A surface that mixes charged and nonpolar side chains poses a double problem for a binder, which must cover the hydrocarbon without stripping water from charges that it cannot pair. The site studied here, on a response regulator from the Terrabacteria group (possibly a single domain of the protein), was of this kind. Its helices set leucine, isoleucine and valine among arginine, lysine and glutamate, and its loops carried several acidic residues.

Target sequence: MKSYKILVADDETSIRTMLEMILSADGHEVISVSDGRETLEYLKNNTPDAILLDVRMPDISGLEICSRVKRVSRLKNVPVILLTAMDDQQTQREAKLARADGIIYKPLSGKNLRTRVRSIIEGTAQGFEPEP

The binder was an antibody Fv, comprising the variable domains of a heavy chain (HC) and a light chain (LC).

Starting design: VH: QVQLQESGGGLVQPRGSLKLSCAASGFTFSDYYMNWVRQAPGKGLEWVARIRTKSKGYATYYADSVRDRFTISRDDSQSMLYLQMNNLKTEDTGIYYCVRTGGSGAFDYWGQGTTLTVSS VL: DIQLTQSPSSLAVSAGEKVTMNCKSSQNITLEFLNMGFLAWYRQKPGQSPKLLIYWTDTRYSGVPDRFTGSGSGTDFTLTISSVQAEDLAVYYCKQSFNGYTFGGGTKLEIK

Modelled complex:
């Protein structure tokens, strides 16, 4: 199984700890940050293999970061997977407009998370549900 | 409908104290950094104080002009923001706005303001 | 501290004319790899609270008409109103959020 360097951004310590545990157990190198500014500081000089990005961060939302990352030549092809508790059509539309590669809904599940993250990174599954 | 409603303004003598309140509704208050911004009569805007969320330890930040005199605080269970103002000076006179930092990092919602007058 | 200098301090134009106003930062507030600055623009109509117009230099806030355009990088930023309307009578403030929060002194726009 291929190992990836994954940036994880979420403002809740329990969520960051869970993501570190689950993704490290799948063999990935996990870099975790706790807000939007820390996310941008890491991305200034680093290119991860994927980004898991919380939508609702108090300083800079994950949607804003995703949109901007996708306009940068070095970063635009890095998969960005948004994390959110809001399972509605408006959130999915905003994520697609920001050019995210997929969404994962909270609460997180270890089995589902590892498989879905890997599938989205490797391009073997759709990152979004079809619209009704 | 995001709403921010300030209260507690009034007339105070120099070196007096006053506590401002801001009631928030229409959004999950505990998810957002909150600020106070003031505007002296006929003057521009001045940021006064910020308080972060619980995940950042409720860290507080102040403009130099109010440091050690003003205290920002919040009550997430009641969706309330506060500004305790001590040792007031005439230059503290103005309209005080309760302000939310949005996901853009900008101030996306402002209350209507409450007026503080510091005069002898 | 990061200082913001706005120019001009005031101006008057006729409805339908184009307006450009400037905001200059005392230091770089742009993350170059994203090609955008930590600068926002606010409009304060007479007797009202300020309202957000533009954030991250050039991104319009929801509901803001497309006649408002932000641009700039590094230390130099502009707000352009392509065809001024009567309701645009206001004071316009820039604000940086790169390190702390600082407002410019404002530009007052009057409609002849």
């Amino acid at each position: 199984m291929k190992s990836y360097k994954i940036l994880v951004a979420d403002d809740e310590t329990s969520i960051r700890t869970m993501l570190e545990m689950i993704l490290s157990a799948d063999g990935h190198e996990v870099i975790s940050v706790s807000d939007g500014r820390e996310t941008l500081e890491y991305l200034k000089n680093n290119t991860p293999d994927a980004i898991l990005l919380d939508v609702r961060m108090p300083d800079i939302s994950g949607l804003e970061i995703c949109s901007r990352v996708k306009r940068v030549s070095r970063l635009k092809n890095v998969p960005v997977i948004l994390l959110t508790a809001m399972d509605d059509q408006q959130t999915q539309r905003e994520a697609k407009l920001a050019r995210a590669d997929g969404i994962i809904y909270k609460p997180l599940s270890g089995k589902n998370l590892r498989t879905r993250v890997r599938s989205i990174i490797e391009g073997t599954a759709q990152g979004f549900e079809p619209e009704p | 409908q995001v709403q921010l409603q300030e209260s507690g303004g009034g007339l105070v003598q120099p070196r007096g104290s006053l506590k401002l309140s801001c009631a928030a509704s229409g959004f999950t208050f505990s998810d957002y950094y909150m600020n106070w911004v003031r505007q002296a009569p006929g003057k521009g805007l001045e940021w006064v104080a910020r308080i972060r969320t619980k995940s950042k330890g409720y860290a507080t930040y102040y403009a130099d002009s109010v440091r050690d005199r003003f205290t920002i605080s919040r009550d997430d269970s009641q969706s309330m923001l506060y500004l305790q103002m001590n040792n007031l000076k005439t230059e503290d006179t103005g309209i005080y706005y309760c302000v939310r930092t949005g996901g853009s990092g900008a101030f996306d919602y402002w209350g209507q303001g409450t007026t503080l007058t510091v005069s002898s | 501290d990061i200082q913001l200098t706005q120019s001009p301090s005031s101006l008057a134009v006729s409805a339908g004319e184009k307006v450009t106003m400037n905001c200059k930062s005392s230091q770089n507030i742009t993350l170059e790899f994203l090609n955008m600055g930590f600068l926002a623009w606010y409009r304060q109509k007479p007797g009202q609270s300020p309202k957000l117009l533009i954030y991250w230099t050039d991104t319009r806030y929801s509901g803001v008409p497309d006649r408002f355009t932000g641009s700039g990088s590094g230390t130099d930023f502009t707000l352009t109103i392509s065809s001024v309307q009567a309701e645009d009578l206001a004071v316009y403030y820039c604000k940086q959020s790169f390190n702390g929060y600082t407002f410019g002194g404002g530009t007052k726009l009057e409609i002849k």

All structures and effects described here came from computation, and none was measured experimentally. Numbering runs sequentially along each chain; binder residues are marked HC or LC, and unmarked residues belong to the target. A script chose the substitutions, and each candidate was built on and compared with the current lead, initially the starting design. In that design, the HC lay mainly against the target's loops and the LC against its helices.

## Candidate 1: HC Y32L and LC L34Y

HC Y32L replaced a CDR-H1 tyrosine that only grazed R56, while LC L34Y replaced a CDR-L1 leucine resting against L40 and R68. Predicted affinity was lower, and the pair was not kept. LC Y34 hydrogen-bonded to the backbone of L40 and K44 and lay against L40 and V72, but no longer met R68. Although HC T28 gained a hydrogen bond to R56 and LC F33 reached V72, LC L31 lost L40, LC F33 lost L43, and LC Y55 lost its hydrogen bond to E64. The larger ring may have displaced its neighbours, but neither substitution was tested alone.

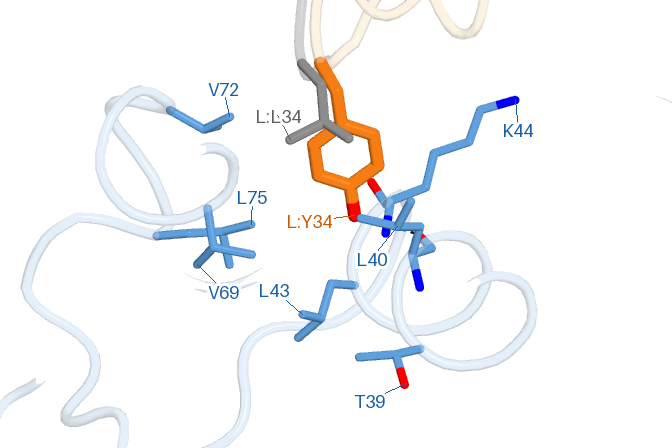
LC L34Y near L40, K44 and V72, with the old side chain in gray, the new one in orange and target residues in blue. Only one of the repeated predictions is pictured each time, with dashes for its possible hydrogen bonds; the discussion ignores those that don't recur across predictions.

## Candidate 2: HC Y32I and LC F33M

The same tyrosine beside R56 was changed by HC Y32I, and LC F33M removed a ring that covered L43, K44 and L75. This combination gave much lower predicted affinity. The binder could not be placed reliably, so no new contacts could be assigned. A flexible methionine may have been a poor replacement for the broad aromatic face, although the HC substitution could also have contributed.

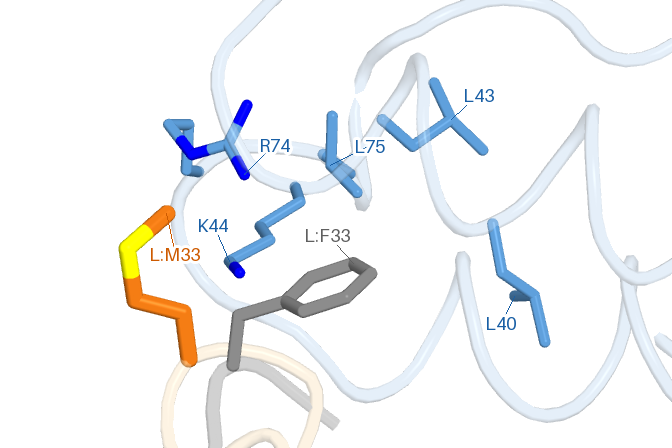
LC F33M beside L43, K44 and L75.

## Candidate 3: LC M36L

LC M36L exchanged a CDR-L1 methionine lying against R68 for a branched side chain of similar size. Predicted affinity was lower than that of the current lead. Leucine still touched R68, and HC G103 gained a main-chain hydrogen bond with I60, so the contacts did not explain the decline.

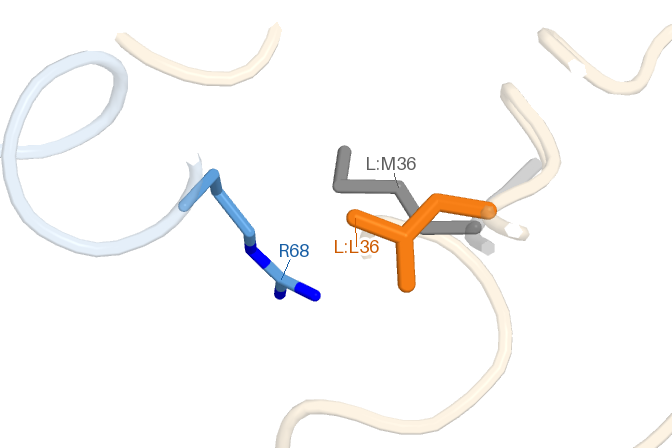
LC M36L next to R68.

## Candidate 4: HC G103E

In CDR-H3, HC G103E added an acidic side chain to a glycine whose backbone hydrogen-bonded with that of S61. The result was lower predicted affinity. Glutamate preserved that bond, touched R56 and S61, and formed a salt bridge with R56, while HC Y33 lost contact with D59. The new ion pair perhaps failed to repay the cost of desolvation and of fitting a side chain into this loop.

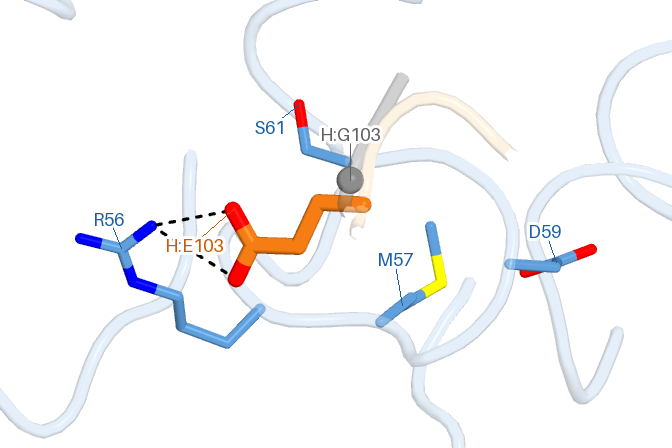
HC G103E among R56, D59 and S61.

## Candidate 5: LC F38G

LC F38G removed the CDR-L1 phenyl ring that rested on R37. Predicted affinity was far lower, and no dependable model of the complex emerged. Aromatic rings can lie favourably along arginine side chains, and glycine probably both emptied that space and loosened the loop.

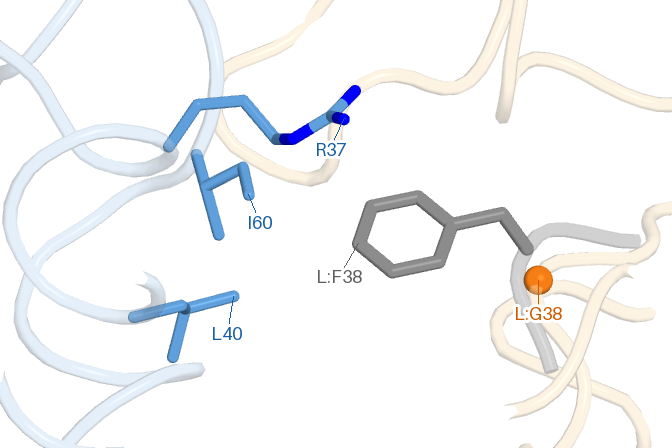
LC F38G with R37, L40 and I60, the variant superimposed on the earlier design's pose.

## Candidate 6: LC M36K

With LC M36K, the methionine against R68 became a lysine. This candidate had much lower predicted affinity than the current lead. Its position on the target was uncertain, but a likely cause was repulsion, since a positive charge had replaced a neutral group near R68 and R71.

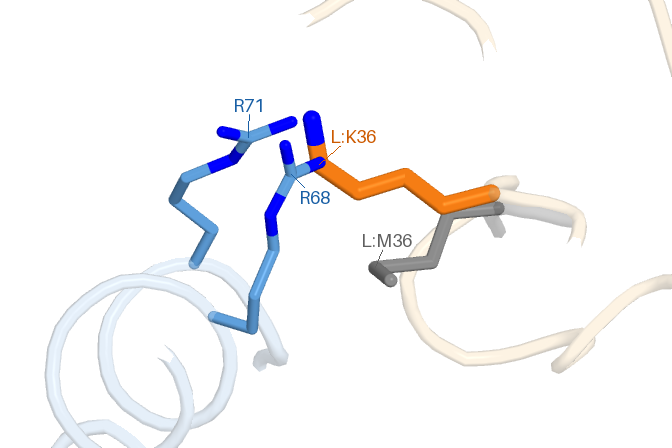
LC M36K near R68 and R71, the variant overlaid on the earlier design's pose.

## Candidate 7: HC Y32S

HC Y32S put a small polar residue in place of the tyrosine that brushed R56. Predicted affinity was essentially unchanged, and the starting design remained the current lead. Serine made no persistent contact with the target, suggesting that the ring was dispensable. This pointed toward the LC substitutions as the liabilities in candidates 1 and 2, although leucine and isoleucine need not behave like serine.

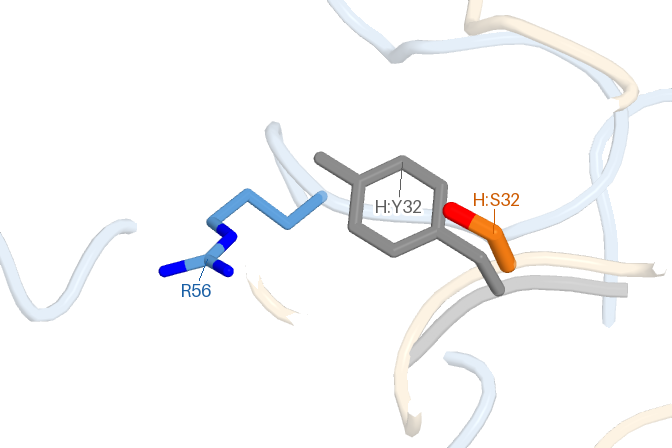
HC Y32S beside R56.

## Candidate 8: HC S55T and LC N35E

HC S55T added a methyl group to a CDR-H2 serine in marginal contact with D11, and LC N35E replaced an asparagine with no stable target partner. Predicted affinity was higher, and both substitutions entered the current lead. HC T55 sat against D11 and hydrogen-bonded to it, whereas LC E35 had no consistent contact. Branching may have oriented the threonine hydroxyl, and glutamate may have complemented the target's nearby arginines from a distance. Their contributions could not be separated.

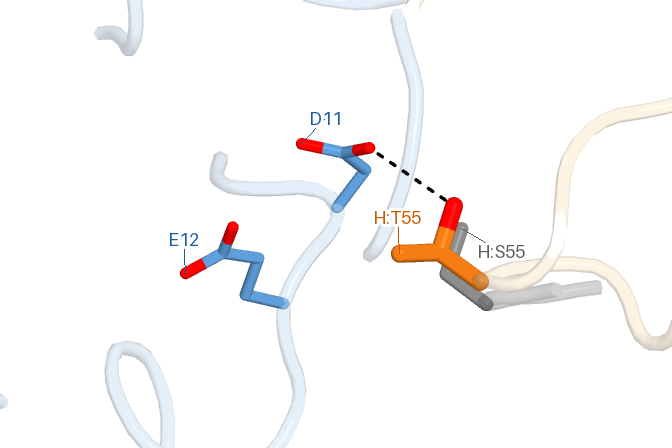
HC S55T with D11 and E12.

## Candidate 9: HC T55L and LC F38V

HC T55L replaced the threonine bonded to D11, while LC F38V shortened the side chain resting on R37. Together they left predicted affinity far lower, with no trustworthy binding geometry. Leucine offered no hydroxyl to the aspartate and valine no ring to the arginine, so either substitution, or both, could have been responsible.

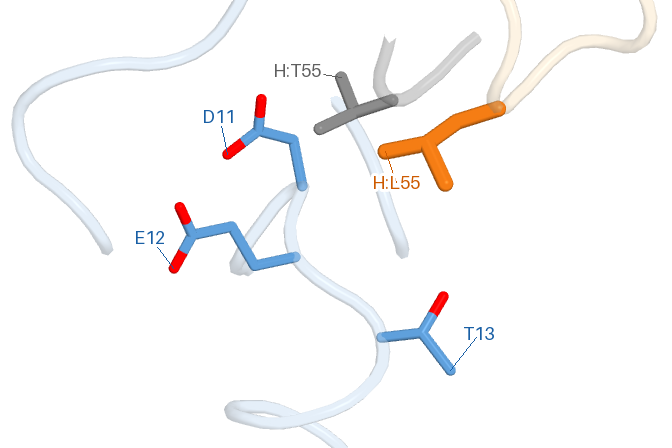
HC T55L near D11, E12 and T13.

## Candidate 10: LC F33Y

LC F33Y added a hydroxyl to the ring covering L43, K44 and L75. Higher predicted affinity made this candidate the current lead. Tyrosine retained those contacts and formed a hydrogen bond to the backbone of L40. The gain probably came from adding a polar anchor without giving up the aromatic packing.

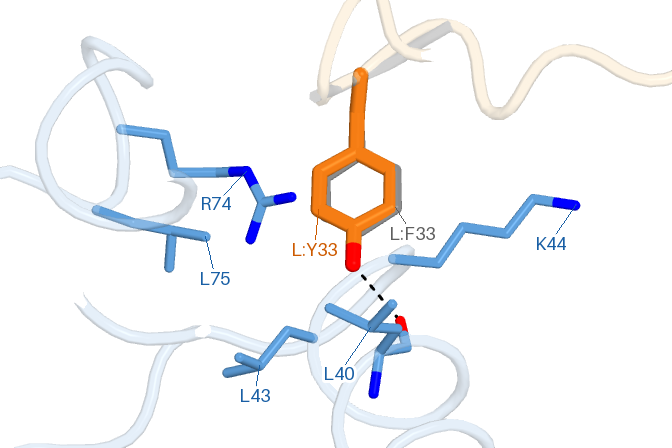
LC F33Y among L40, L43, K44 and L75.

## Candidate 11: LC F38W

The phenylalanine on R37 was enlarged by LC F38W. Predicted affinity was higher, and the substitution was carried forward. The indole kept R37 and extended to L40 and I60; elsewhere, LC L34 reached V69 and LC D58 gained a salt bridge with R71. Tryptophan appeared to cover nonpolar surface that phenylalanine had left unused. A preference for bulk here also agreed with the large losses seen with glycine and, less conclusively, with the pair containing valine.

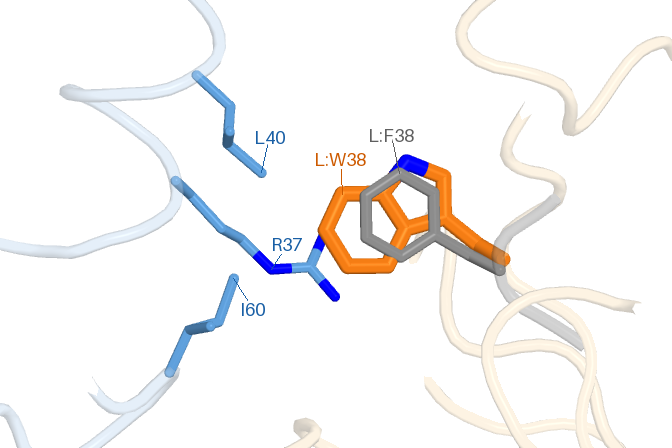
LC F38W with R37, L40 and I60.

## Candidate 12: LC T59V

In CDR-L2, LC T59V replaced a threonine hydrogen-bonded to R68 with a nonpolar residue of nearly the same shape. Predicted affinity stayed about level, and threonine was retained. Valine only skimmed R68. The lost bond evidently mattered little, perhaps because LC D58 and other residues already engaged that arginine.

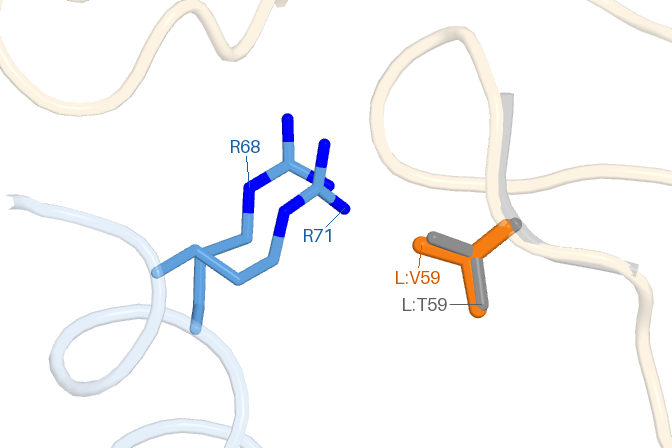
LC T59V near R68 and R71.

## Candidate 13: HC G103L and LC E35P

HC G103L altered the glycine paired with the S61 backbone. It was accompanied by LC E35P, at a residue whose backbone had by then come to hydrogen-bond with R68. Predicted affinity was much lower. The binder shifted on the target, leaving HC L103 against V55 and T91 and LC P35 only grazing R68 and V72. LC Y33 gained packing against L40 but lost L75, LC L34 lost V69, and LC Y55 no longer lay against E64. Removing glycine and introducing proline both restrict a backbone, so either could have distorted its loop.

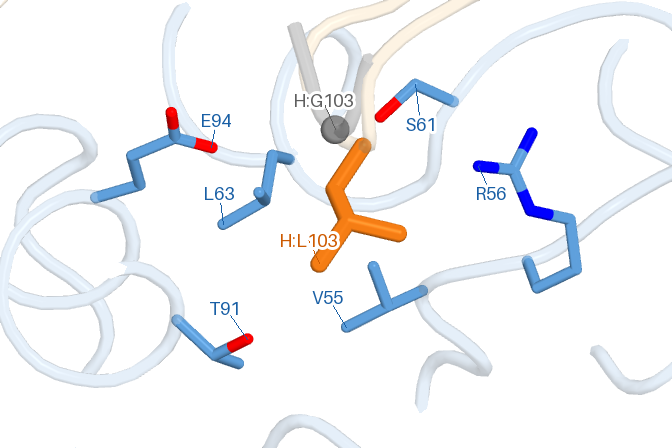
HC G103L with V55, S61 and T91, the old binder superimposed on the new pose.

## Candidate 14: LC Y33D

LC Y33D placed a short carboxylate where tyrosine had covered L43, K44 and L75 and bonded to the L40 backbone. Relative to the current lead, predicted affinity was lower. Aspartate made only glancing contact with K44, N45, V72 and R74. LC L34 traded packing against R68 and V69 for L43 and K44, while LC M36 took over from LC L31 at L40. Despite the basic residues nearby, this patch seemed to favour a ring over a complementary charge.

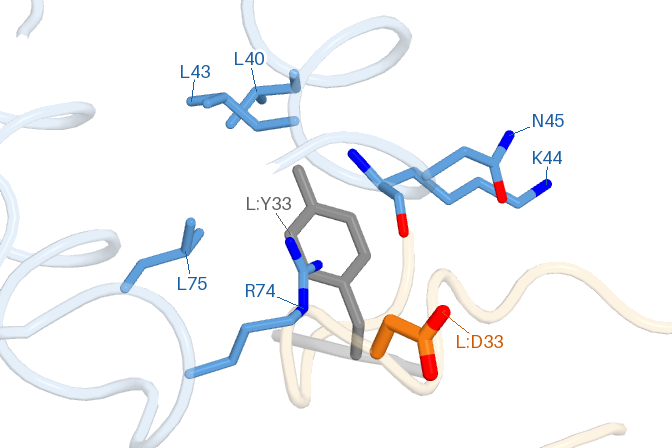
LC Y33D among L43, K44, N45, R74 and L75.

## Candidate 15: LC L34D

LC L34D replaced the leucine that lay against L40, R68 and V69 and hydrogen-bonded to R68 through its backbone. Far lower predicted affinity followed, and the complex could not be modelled with confidence. Aspartate probably sacrificed nonpolar packing and brought a charge among hydrophobic side chains, a cost that the proximity of R68 apparently did not offset.

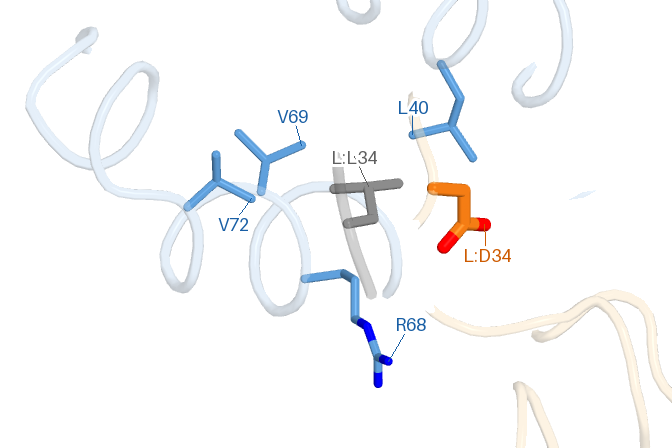
LC L34D with L40, R68, V69 and V72, the variant overlaid on the earlier design's pose.

## Candidate 16: HC S104L

HC S104L enlarged a CDR-H3 serine that lightly touched D59 and E64. Predicted affinity was lower, so the current lead stood. Leucine engaged those acidic residues no more closely than serine had. LC Y33 gained V72, but LC L34 lost V69, LC E35 lost its backbone bond to R68, and LC D58 lost its salt bridge with R71. The added bulk may have disturbed the seating of the LC while offering little locally.

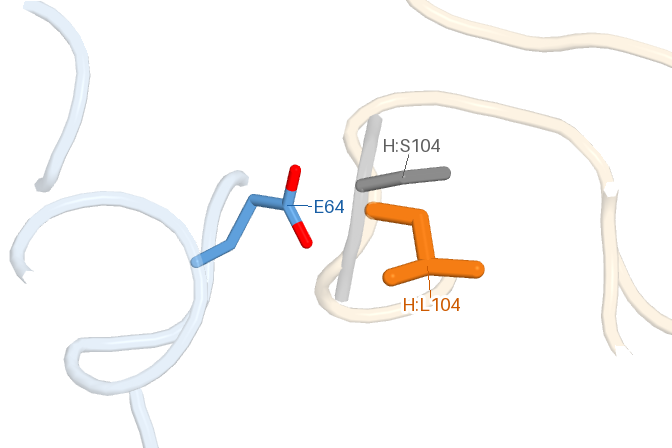
HC S104L beside E64.

## The resulting design and the preferences of the site

Candidate 11 was the best design overall, carrying HC S55T together with LC F33Y, LC N35E and LC F38W. Its predicted affinity was far higher than that of the starting design, and its interface was modelled with confidence.

Final design: VH: QVQLQESGGGLVQPRGSLKLSCAASGFTFSDYYMNWVRQAPGKGLEWVARIRTKTKGYATYYADSVRDRFTISRDDSQSMLYLQMNNLKTEDTGIYYCVRTGGSGAFDYWGQGTTLTVSS VL: DIQLTQSPSSLAVSAGEKVTMNCKSSQNITLEYLEMGWLAWYRQKPGQSPKLLIYWTDTRYSGVPDRFTGSGSGTDFTLTISSVQAEDLAVYYCKQSFNGYTFGGGTKLEIK

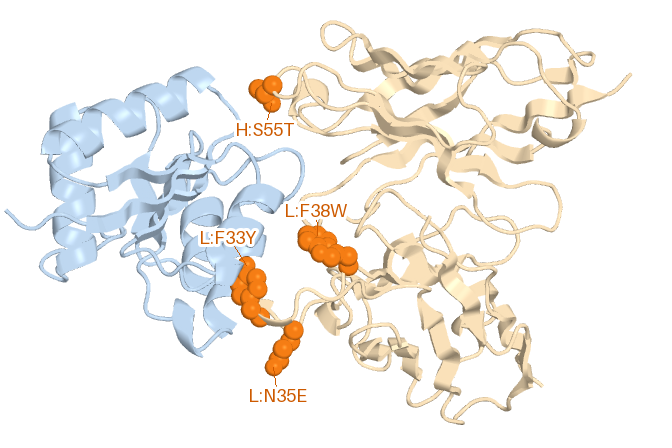
The whole final complex, with the target in pale blue, the binder in pale orange and the side chains that differ from the start as orange spheres.

The predictions favoured a CDR-L1 that covered the target's helices with large, uncharged side chains. Tryptophan was preferred at LC 38, spanning R37, L40 and I60, and tyrosine at LC 33, combining coverage of L43, K44 and L75 with a bond to the L40 backbone. Leucine at LC 34 and methionine at LC 36 were the best of the residues tried there. Around them, LC W56 lay against I60, E64 and R68, LC D58 paired with R68 and R71, LC Y55 bonded to E64, and the CDR-L3 backbone bonded to R37, although these positions were never varied.

At the target's loops, the predictions favoured glycine at HC 103, against the S61 backbone, and serine over leucine at HC 104. Threonine at HC 55 supplied a hydrogen bond to D11, though its benefit was seen only together with LC E35. The untested HC Y33 and HC T53 covered P58, and HC K56 paired with D35. HC 32 tolerated serine and LC 59 tolerated valine, without gain. The changes to avoid, on these predictions, were shrinking LC 38, placing aspartate at LC 33 or LC 34, setting a positive charge beside R68 at LC 36, and adding bulk at HC 103 or HC 104.